Swapping side chains on a minibinder for a HEPN domain protein

The target was the pEK499-p136 HEPN domain-containing protein from an unclassified Mesotoga, possibly just one domain of it.

Target sequence: MEYRKFPIEFVERTKHLLECYEGDFEVTNLINCLLGLIILPFEFASSKHTRDFWNNMSLEEVKKRTKYELLTGSEDSIENAHDLVRLIRNAFAHASVKTTSIKGEIESVIILGRASRRSQRRLEIRLSIQGLKELALMIADYYLSQRS

Its site was mostly helical, mixing hydrophobic side chains with polar and charged ones, and included a loop around Tyr21 and Phe25. The binder had 71 residues.

Starting binder: NDDDDDDDDEEKLKSWFKIAKIQYAEALEIFEEAKASSKKNGNSEEILKLFKEQLSDYEEILKQFAKKLFS

Predicted structure:
Amino acid sequence: MEYRKFPIEFVERTKHLLECYEGDFEVTNLINCLLGLIILPFEFASSKHTRDFWNNMSLEEVKKRTKYELLTGSEDSIENAHDLVRLIRNAFAHASVKTTSIKGEIESVIILGRASRRSQRRLEIRLSIQGLKELALMIADYYLSQRS
Amino acid sequence: NDDDDDDDDEEKLKSWFKIAKIQYAEALEIFEEAKASSKKNGNSEEILKLFKEQLSDYEEILKQFAKKLFS
Repeated sequence: MEYRKFPIEFVERTKHLLECYEGDFEVTNLINCLLGLIILPFEFASSKHTRDFWNNMSLEEVKKRTKYELLTGSEDSIENAHDLVRLIRNAFAHASVKTTSIKGEIESVIILGRASRRSQRRLEIRLSIQGLKELALMIADYYLSQRS
Repeated sequence: NDDDDDDDDEEKLKSWFKIAKIQYAEALEIFEEAKASSKKNGNSEEILKLFKEQLSDYEEILKQFAKKLFS
């Protein structure tokens, strides 16, 4: 039972840090918080429940709020929120993430990968810092809304 | 790459463990920098406490992953 309470407290704490931390490492904190939120559903659910967990998260709302930009690849490569979360997780695990900067300030993050292991085409998406923050907040709120 | 949610749970756990180790290292760096710069940036004791508690969370997560993978 500690695990069920722990994931909720972790998500709440992580959301609070996303909303409240302002400092020289704001972008690094944002990325770390996002990754924490992505890991928790996989840690506390079976593979089948993991896919079911993401089923009710609207990709259309994600597109609207984050305004993520497809730089390379086909829109068909991201069909649902699970696809997007998987892409981000895999890119970080393989160190396939780049940043862009303006005047020494990080402006966006570029996620590099492939839609699936069968694809030979690169898939690249860009998220502004604000878009990345919106994504992290959406994931946190989604997780908390699924709490019974 | 583990694109299939029906993949071997051990392979998924290894991937999560790798990510969790990276997260712990980043969280530690953030906490130390936030602590060092608290005077300049105005970070409250509450924010520093939240980072410290987050580090404790990641330590526990890493212990649980290690138990599942290496016990």

All structures and binding outcomes here were computed, and none came from an experiment. Each step made one or two swaps in the reference, meaning the best binder so far.

For E26N, the first step, predicted binding was far higher, and this variant became the reference. The starting binder had no reliable placement on the target, whereas the new Asn26, in its first helix, lay against target Thr28 and hydrogen-bonded to target Asn32. A short, neutral amide may have suited this polar spot better than a longer acid.

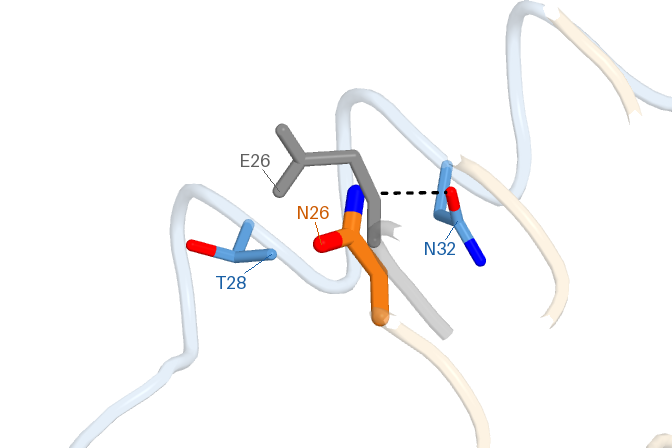
E26N beside target Thr28 and Asn32, with the old side chain gray, the new one orange and target residues blue. These views use one predicted model apiece and draw its polar contacts as dashes; the text goes by what most predictions agree on, which may be fewer bonds.

Predicted affinity for the D2E and I19L variant stayed about the same. Binder position 2, in a loop, had no lasting contact either way. Leu19 kept isoleucine's contacts with target Leu35 and Ile39 and traded Ala93 for Phe92, suggesting that this hydrophobic patch accepted either shape.

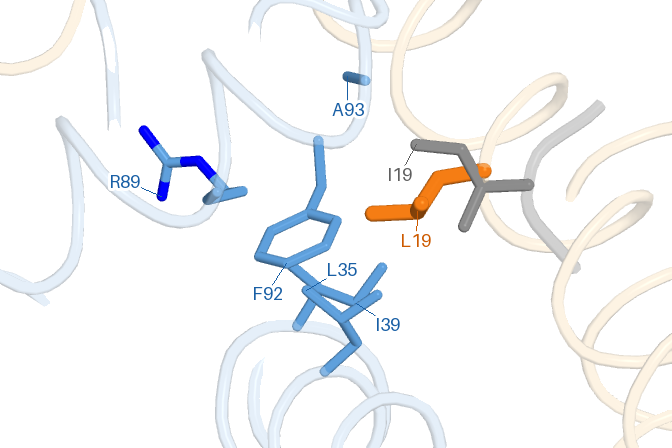
I19L with target Leu35, Ile39, Arg89, Phe92 and Ala93.

F65L, in the second helix, was modelled as probably indistinguishable from the reference. The leucine lost phenylalanine's contact with target Glu43, and binder Lys68 lost its salt bridge there. New hydrogen bonds from binder Asp9 and Lys12 to target Ser47 may have compensated.

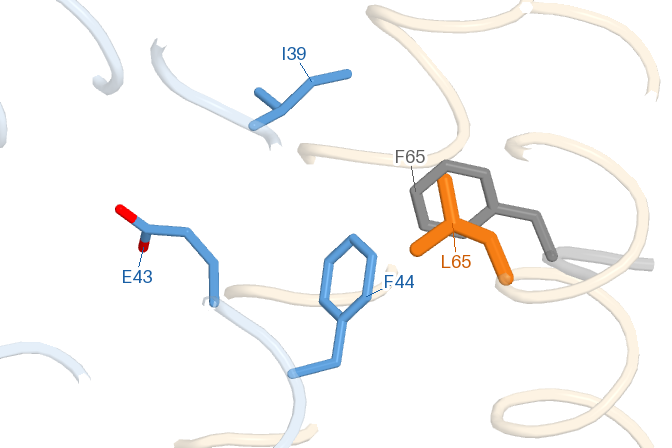
F65L with target Ile39, Glu43 and Phe44.

For D3E with F65L, computed binding held steady. Binder Asp3 had formed a salt bridge with target Arg86, while Glu3 only grazed target Arg51. Leu65 did reach target Glu43 this time, but the Lys68 bridge again disappeared. Neither bridge seemed essential.

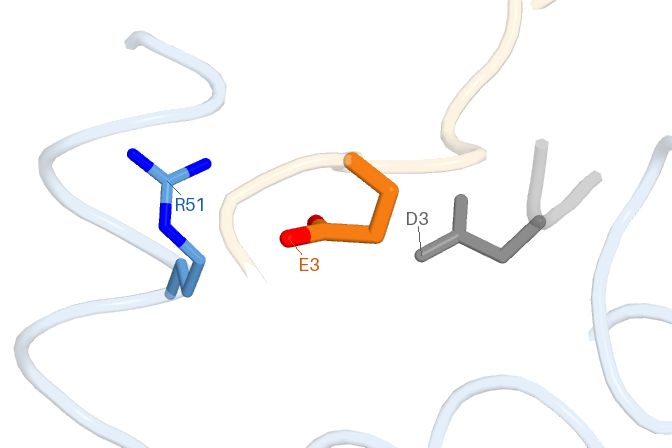
D3E near target Arg51, with the old binder laid onto the new pose.

Predicted affinity for the K12D and F51L variant went up, making it the reference. Position 12 had no stable contact before or after, and Leu51 met target Leu17 and Tyr21 as phenylalanine had. The binder shifted, gaining a salt bridge from its Asp4 to target Arg117 and contacts with target Ile38 and Phe42, while losing contacts with Ile39 and Leu40. The new seating may have helped, but neither swap could be credited alone.

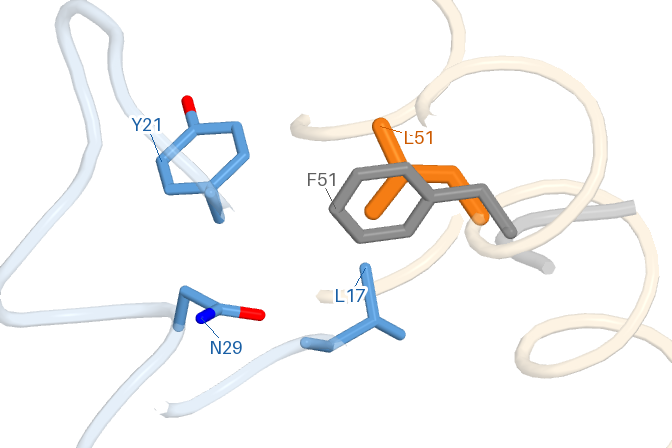
F51L with target Leu17, Tyr21 and Asn29.

W16N with E60M was predicted to bind more tightly and became the next reference. Trp16 had covered target Ile38, Ile39, Phe42 and Arg89. The smaller Asn16 kept Ile39 and Phe42 and hydrogen-bonded to Arg89, while Met60 lost glutamate's contact with target Phe6. Binder Asp12 gained a salt bridge to target Arg86, though the Asp4 bridge went. Better polar pairing was one possible explanation.

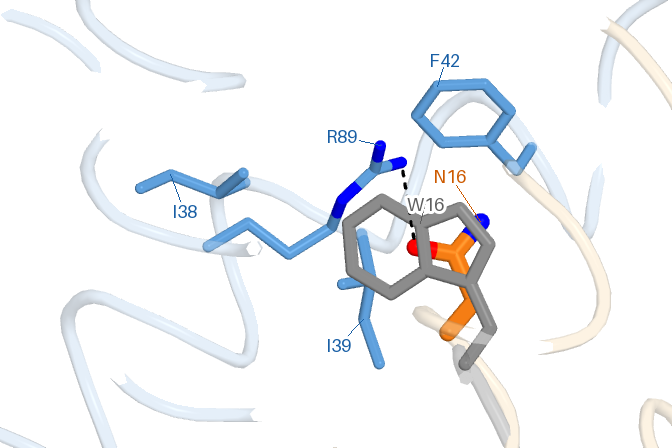
W16N with target Ile38, Ile39, Phe42 and Arg89.

For E46K, expected binding was essentially unchanged. The glutamate had only brushed target His16 and the lysine found no regular partner, so charge seemed unimportant at this edge.

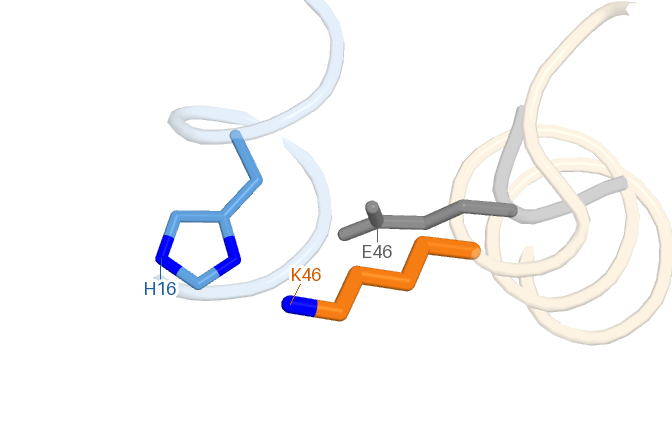
E46K near target His16.

Predicted affinity for the D8E variant stayed level. Unlike the unengaged aspartate, the longer Glu8 formed salt bridges with target Arg51 and Arg86. Such bridges often add little when exposed to water, which may have applied here.

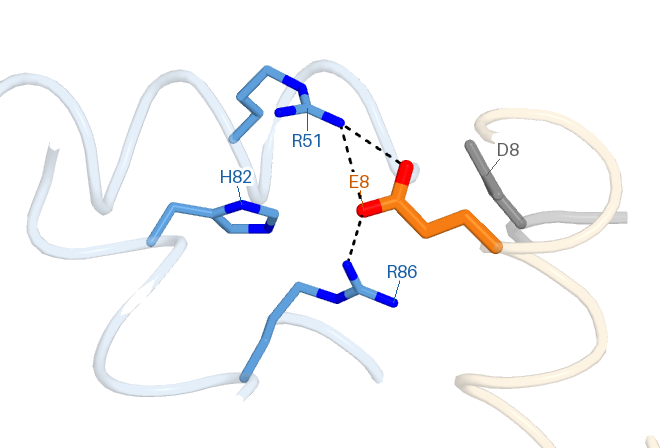
D8E with target Arg51, His82 and Arg86.

E29D came out of the modelling roughly even with the reference. Binder Glu29 had rested on target Phe25, which the shorter aspartate scarcely reached, so that contact probably mattered little.

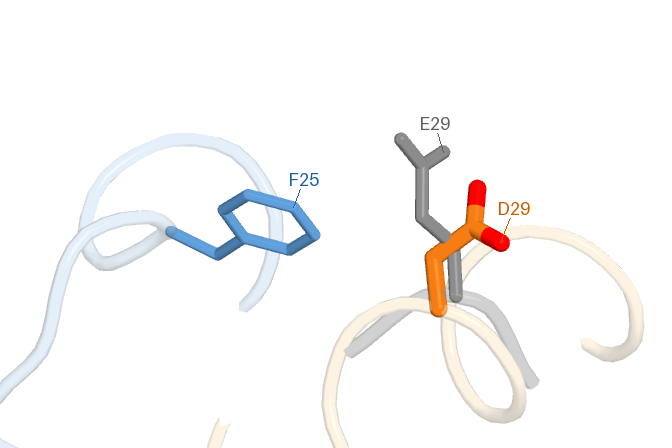
E29D beside target Phe25.

For Q23E with E29Q, predicted binding was steady. Binder Glu23 retained glutamine's contacts with target Asn32 and Leu35, including the hydrogen bond from its own backbone to Asn32. Its side chain, however, bonded to the backbone of target Gly36 instead of Asn32, perhaps an even trade. Gln29 still lay on target Phe25.

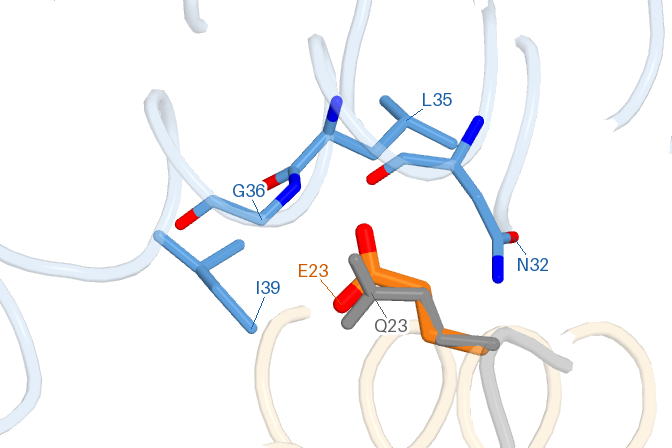
Q23E with target Asn32, Leu35, Gly36 and Ile39.

Computed affinity for the D9K and E46T variant hardly moved. Lys9 gave up aspartate's hydrogen bond to target Ser47, and Thr46 lost a faint touch on target His16. Both contacts appeared dispensable.

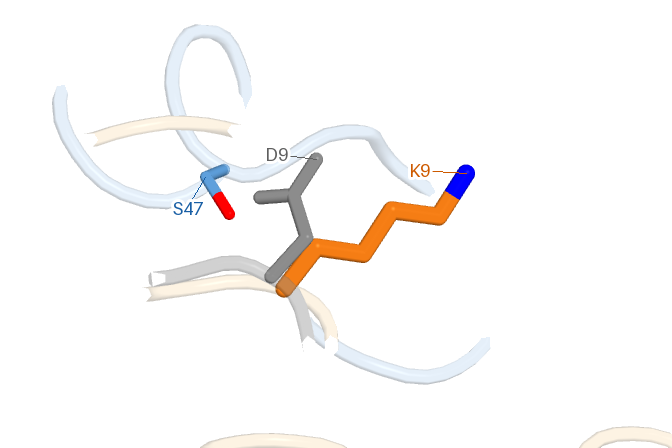
D9K near target Ser47.

E33L with F65L was also a probable tie in the predictions. Leu33 kept contact with target Phe25 and removed a negative charge near target Asp24, while Leu65 lost contact with target Ile39, Phe42 and Glu43. Relief of repulsion might have offset lost packing, although F65L alone had been neutral earlier.

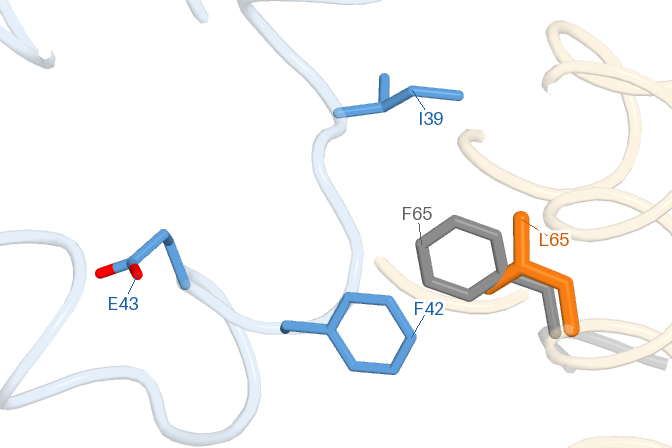
F65L with target Ile39, Phe42 and Glu43.

For E11D, modelled binding remained about the same. Shortening the acid broke its salt bridge with target Arg117, apparently another peripheral pairing.

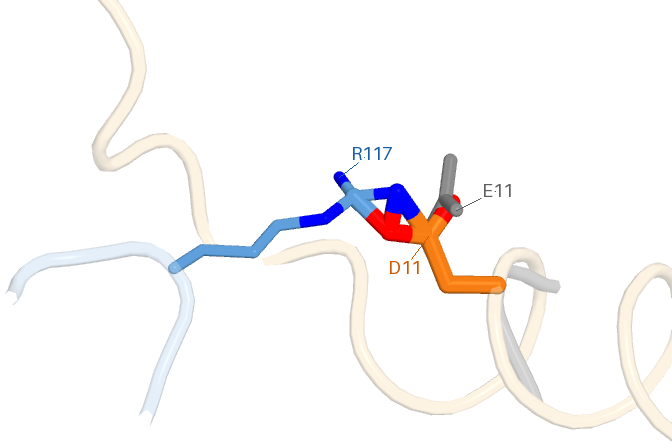
E11D near target Arg117.

Predicted affinity for the D9Y and I19L variant showed no clear change. Tyr9 leaned on target Ser47 in place of a hydrogen bond. Leu19 lost target Ile39 but kept Leu35, Arg89, Phe92 and Ala93, again an adequate substitute for isoleucine.

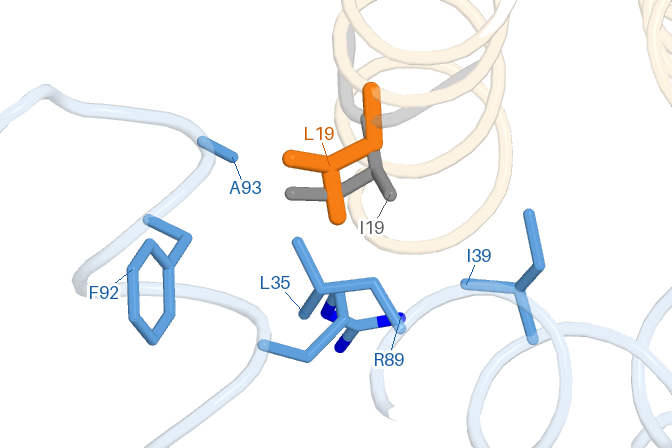
I19L among target Leu35, Ile39, Arg89, Phe92 and Ala93.

I30F with E33F was predicted to bind more loosely and was dropped. Phe30 kept target Phe25, Thr28 and Asn29 but lost Tyr21, while Phe33 lay against target Asp24 and Phe25. Binder Glu53 also lost its salt bridge to target Arg13. Two rings may have crowded the target loop, though their effects were not separated.

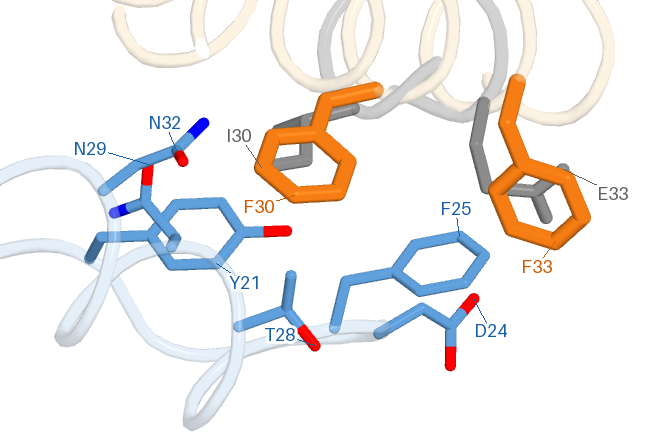
I30F and E33F with target Tyr21, Asp24, Phe25, Thr28 and Asn29.

For I19W with S37R, predicted binding was far lower. Trp19 held target Leu35, Ile39 and Phe92 but lost Arg89 and Ala93, and binder Asp12 lost its bridge to target Arg86. Arg37, replacing an unengaged serine, only skimmed target Gly23 and Asp24. Tryptophan was plausibly too bulky for a patch that took leucine, but the arginine could not be excluded.

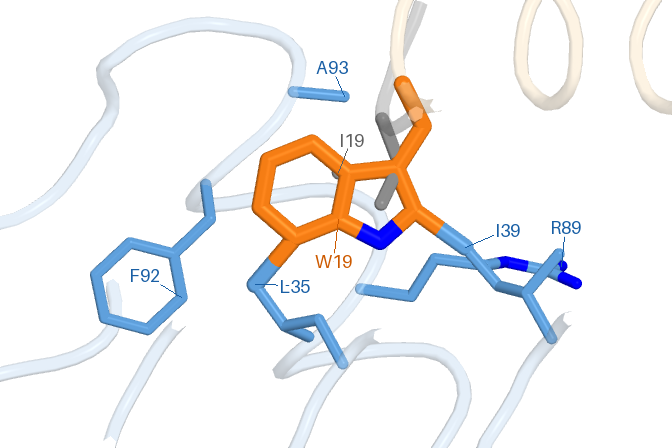
I19W with target Leu35, Ile39, Arg89, Phe92 and Ala93.

Predicted affinity for the N16K and D57S variant rose, and it became the reference. Lys16 stayed on target Ile39 but left Phe42 and Arg89, forming a salt bridge with target Glu43. Ser57 replaced aspartate's bridge to target Arg13 with a hydrogen bond, and touched target Phe6 as well as Phe10. Binder Gln54 gained packing on Phe10 and hydrogen bonds to target Arg13 and Thr14. The small serine may have let the second helix settle, though either swap could have driven the gain.

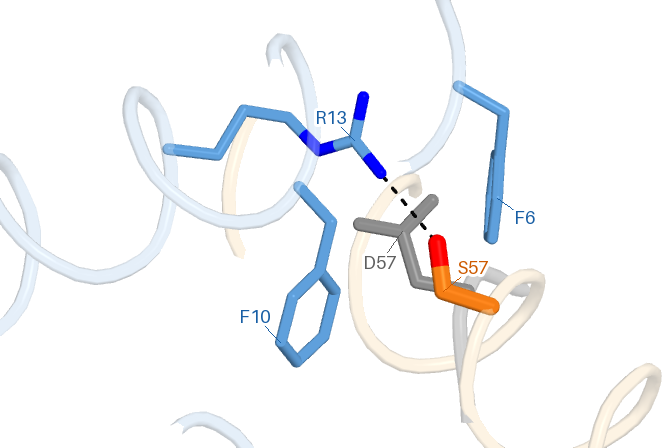
D57S with target Phe6, Phe10 and Arg13.

Q23K was modelled as much looser than the reference. Lys23 still met target Asn32 and Leu35, kept its backbone hydrogen bond and added contact with target Gly36. Unlike glutamine or glutamate, however, its side chain made no hydrogen bond to the target backbone. A long, positive group left unpaired there probably explained the loss.

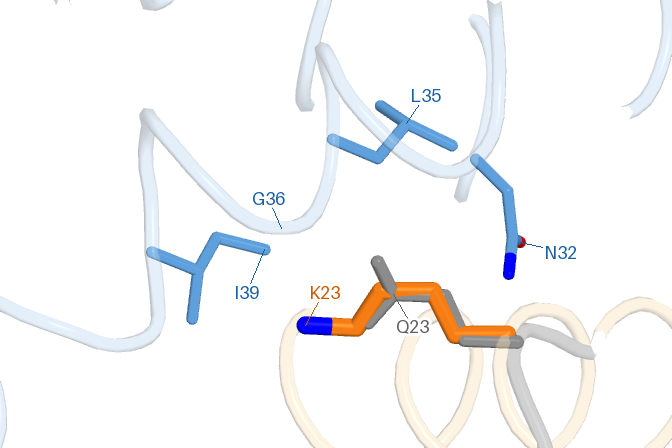
Q23K with target Asn32, Leu35, Gly36 and Ile39.

For A27G with E29K, expected binding was steady. Gly27, like alanine, only just reached target Asn32, and Lys29 lay on target Phe25 as glutamate had. Position 29 seemed indifferent to charge.

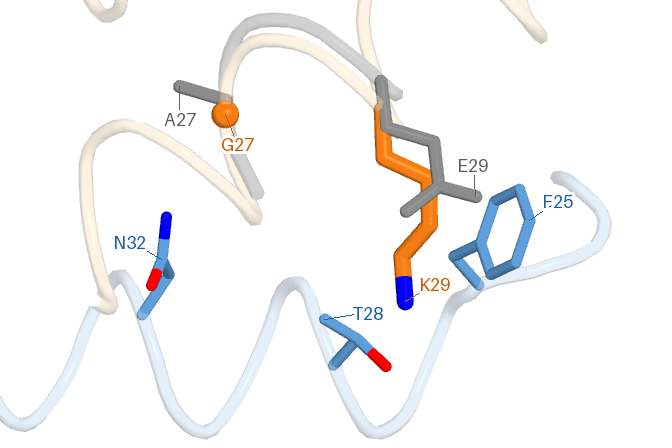
A27G and E29K with target Phe25, Thr28 and Asn32.

The best design overall was the reference set by N16K and D57S. It differed from the start by K12D, W16K, E26N, F51L, D57S and E60M, and had a confidently modelled interface and far stronger predicted binding.

Final binder: NDDDDDDDDEEDLKSKFKIAKIQYANALEIFEEAKASSKKNGNSEEILKLLKEQLSSYEMILKQFAKKLFS

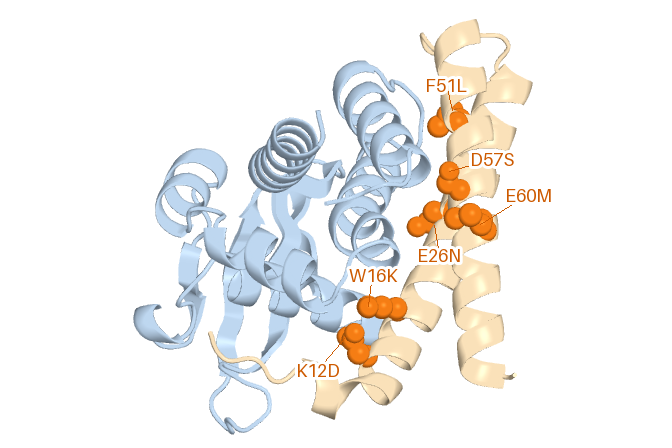
The final complex, with the target pale blue, the binder pale orange and side chains changed from the start as orange spheres.

On the binder's first helix, the predictions favored Asn26 and Gln23 around target Asn32, with glutamate tolerated at 23. These two positions had the clearest evidence from single swaps. They also favored a medium aliphatic side chain at 19 against target Leu35, and keeping Ile30 against target Tyr21 and Phe25. In the final model, binder Lys16 paired with target Glu43 and binder Asp12 with target Arg89.

On the second helix, the favored design had Leu51 on target Leu17 and Tyr21, Gln54 and a small Ser57 at target Phe10 and Arg13, and Met60 on target Phe6 and Phe44. The swaps at 12, 16, 51, 57 and 60 came in pairs, so their individual worth remained uncertain.

The predictions argued against lysine at binder position 23 and, less conclusively, against large aromatic rings at 19 or at 30 and 33 together. Swaps at binder positions 8, 9, 11, 29, 46 and 65 changed little, and extra salt bridges at the rim brought no clear predicted benefit.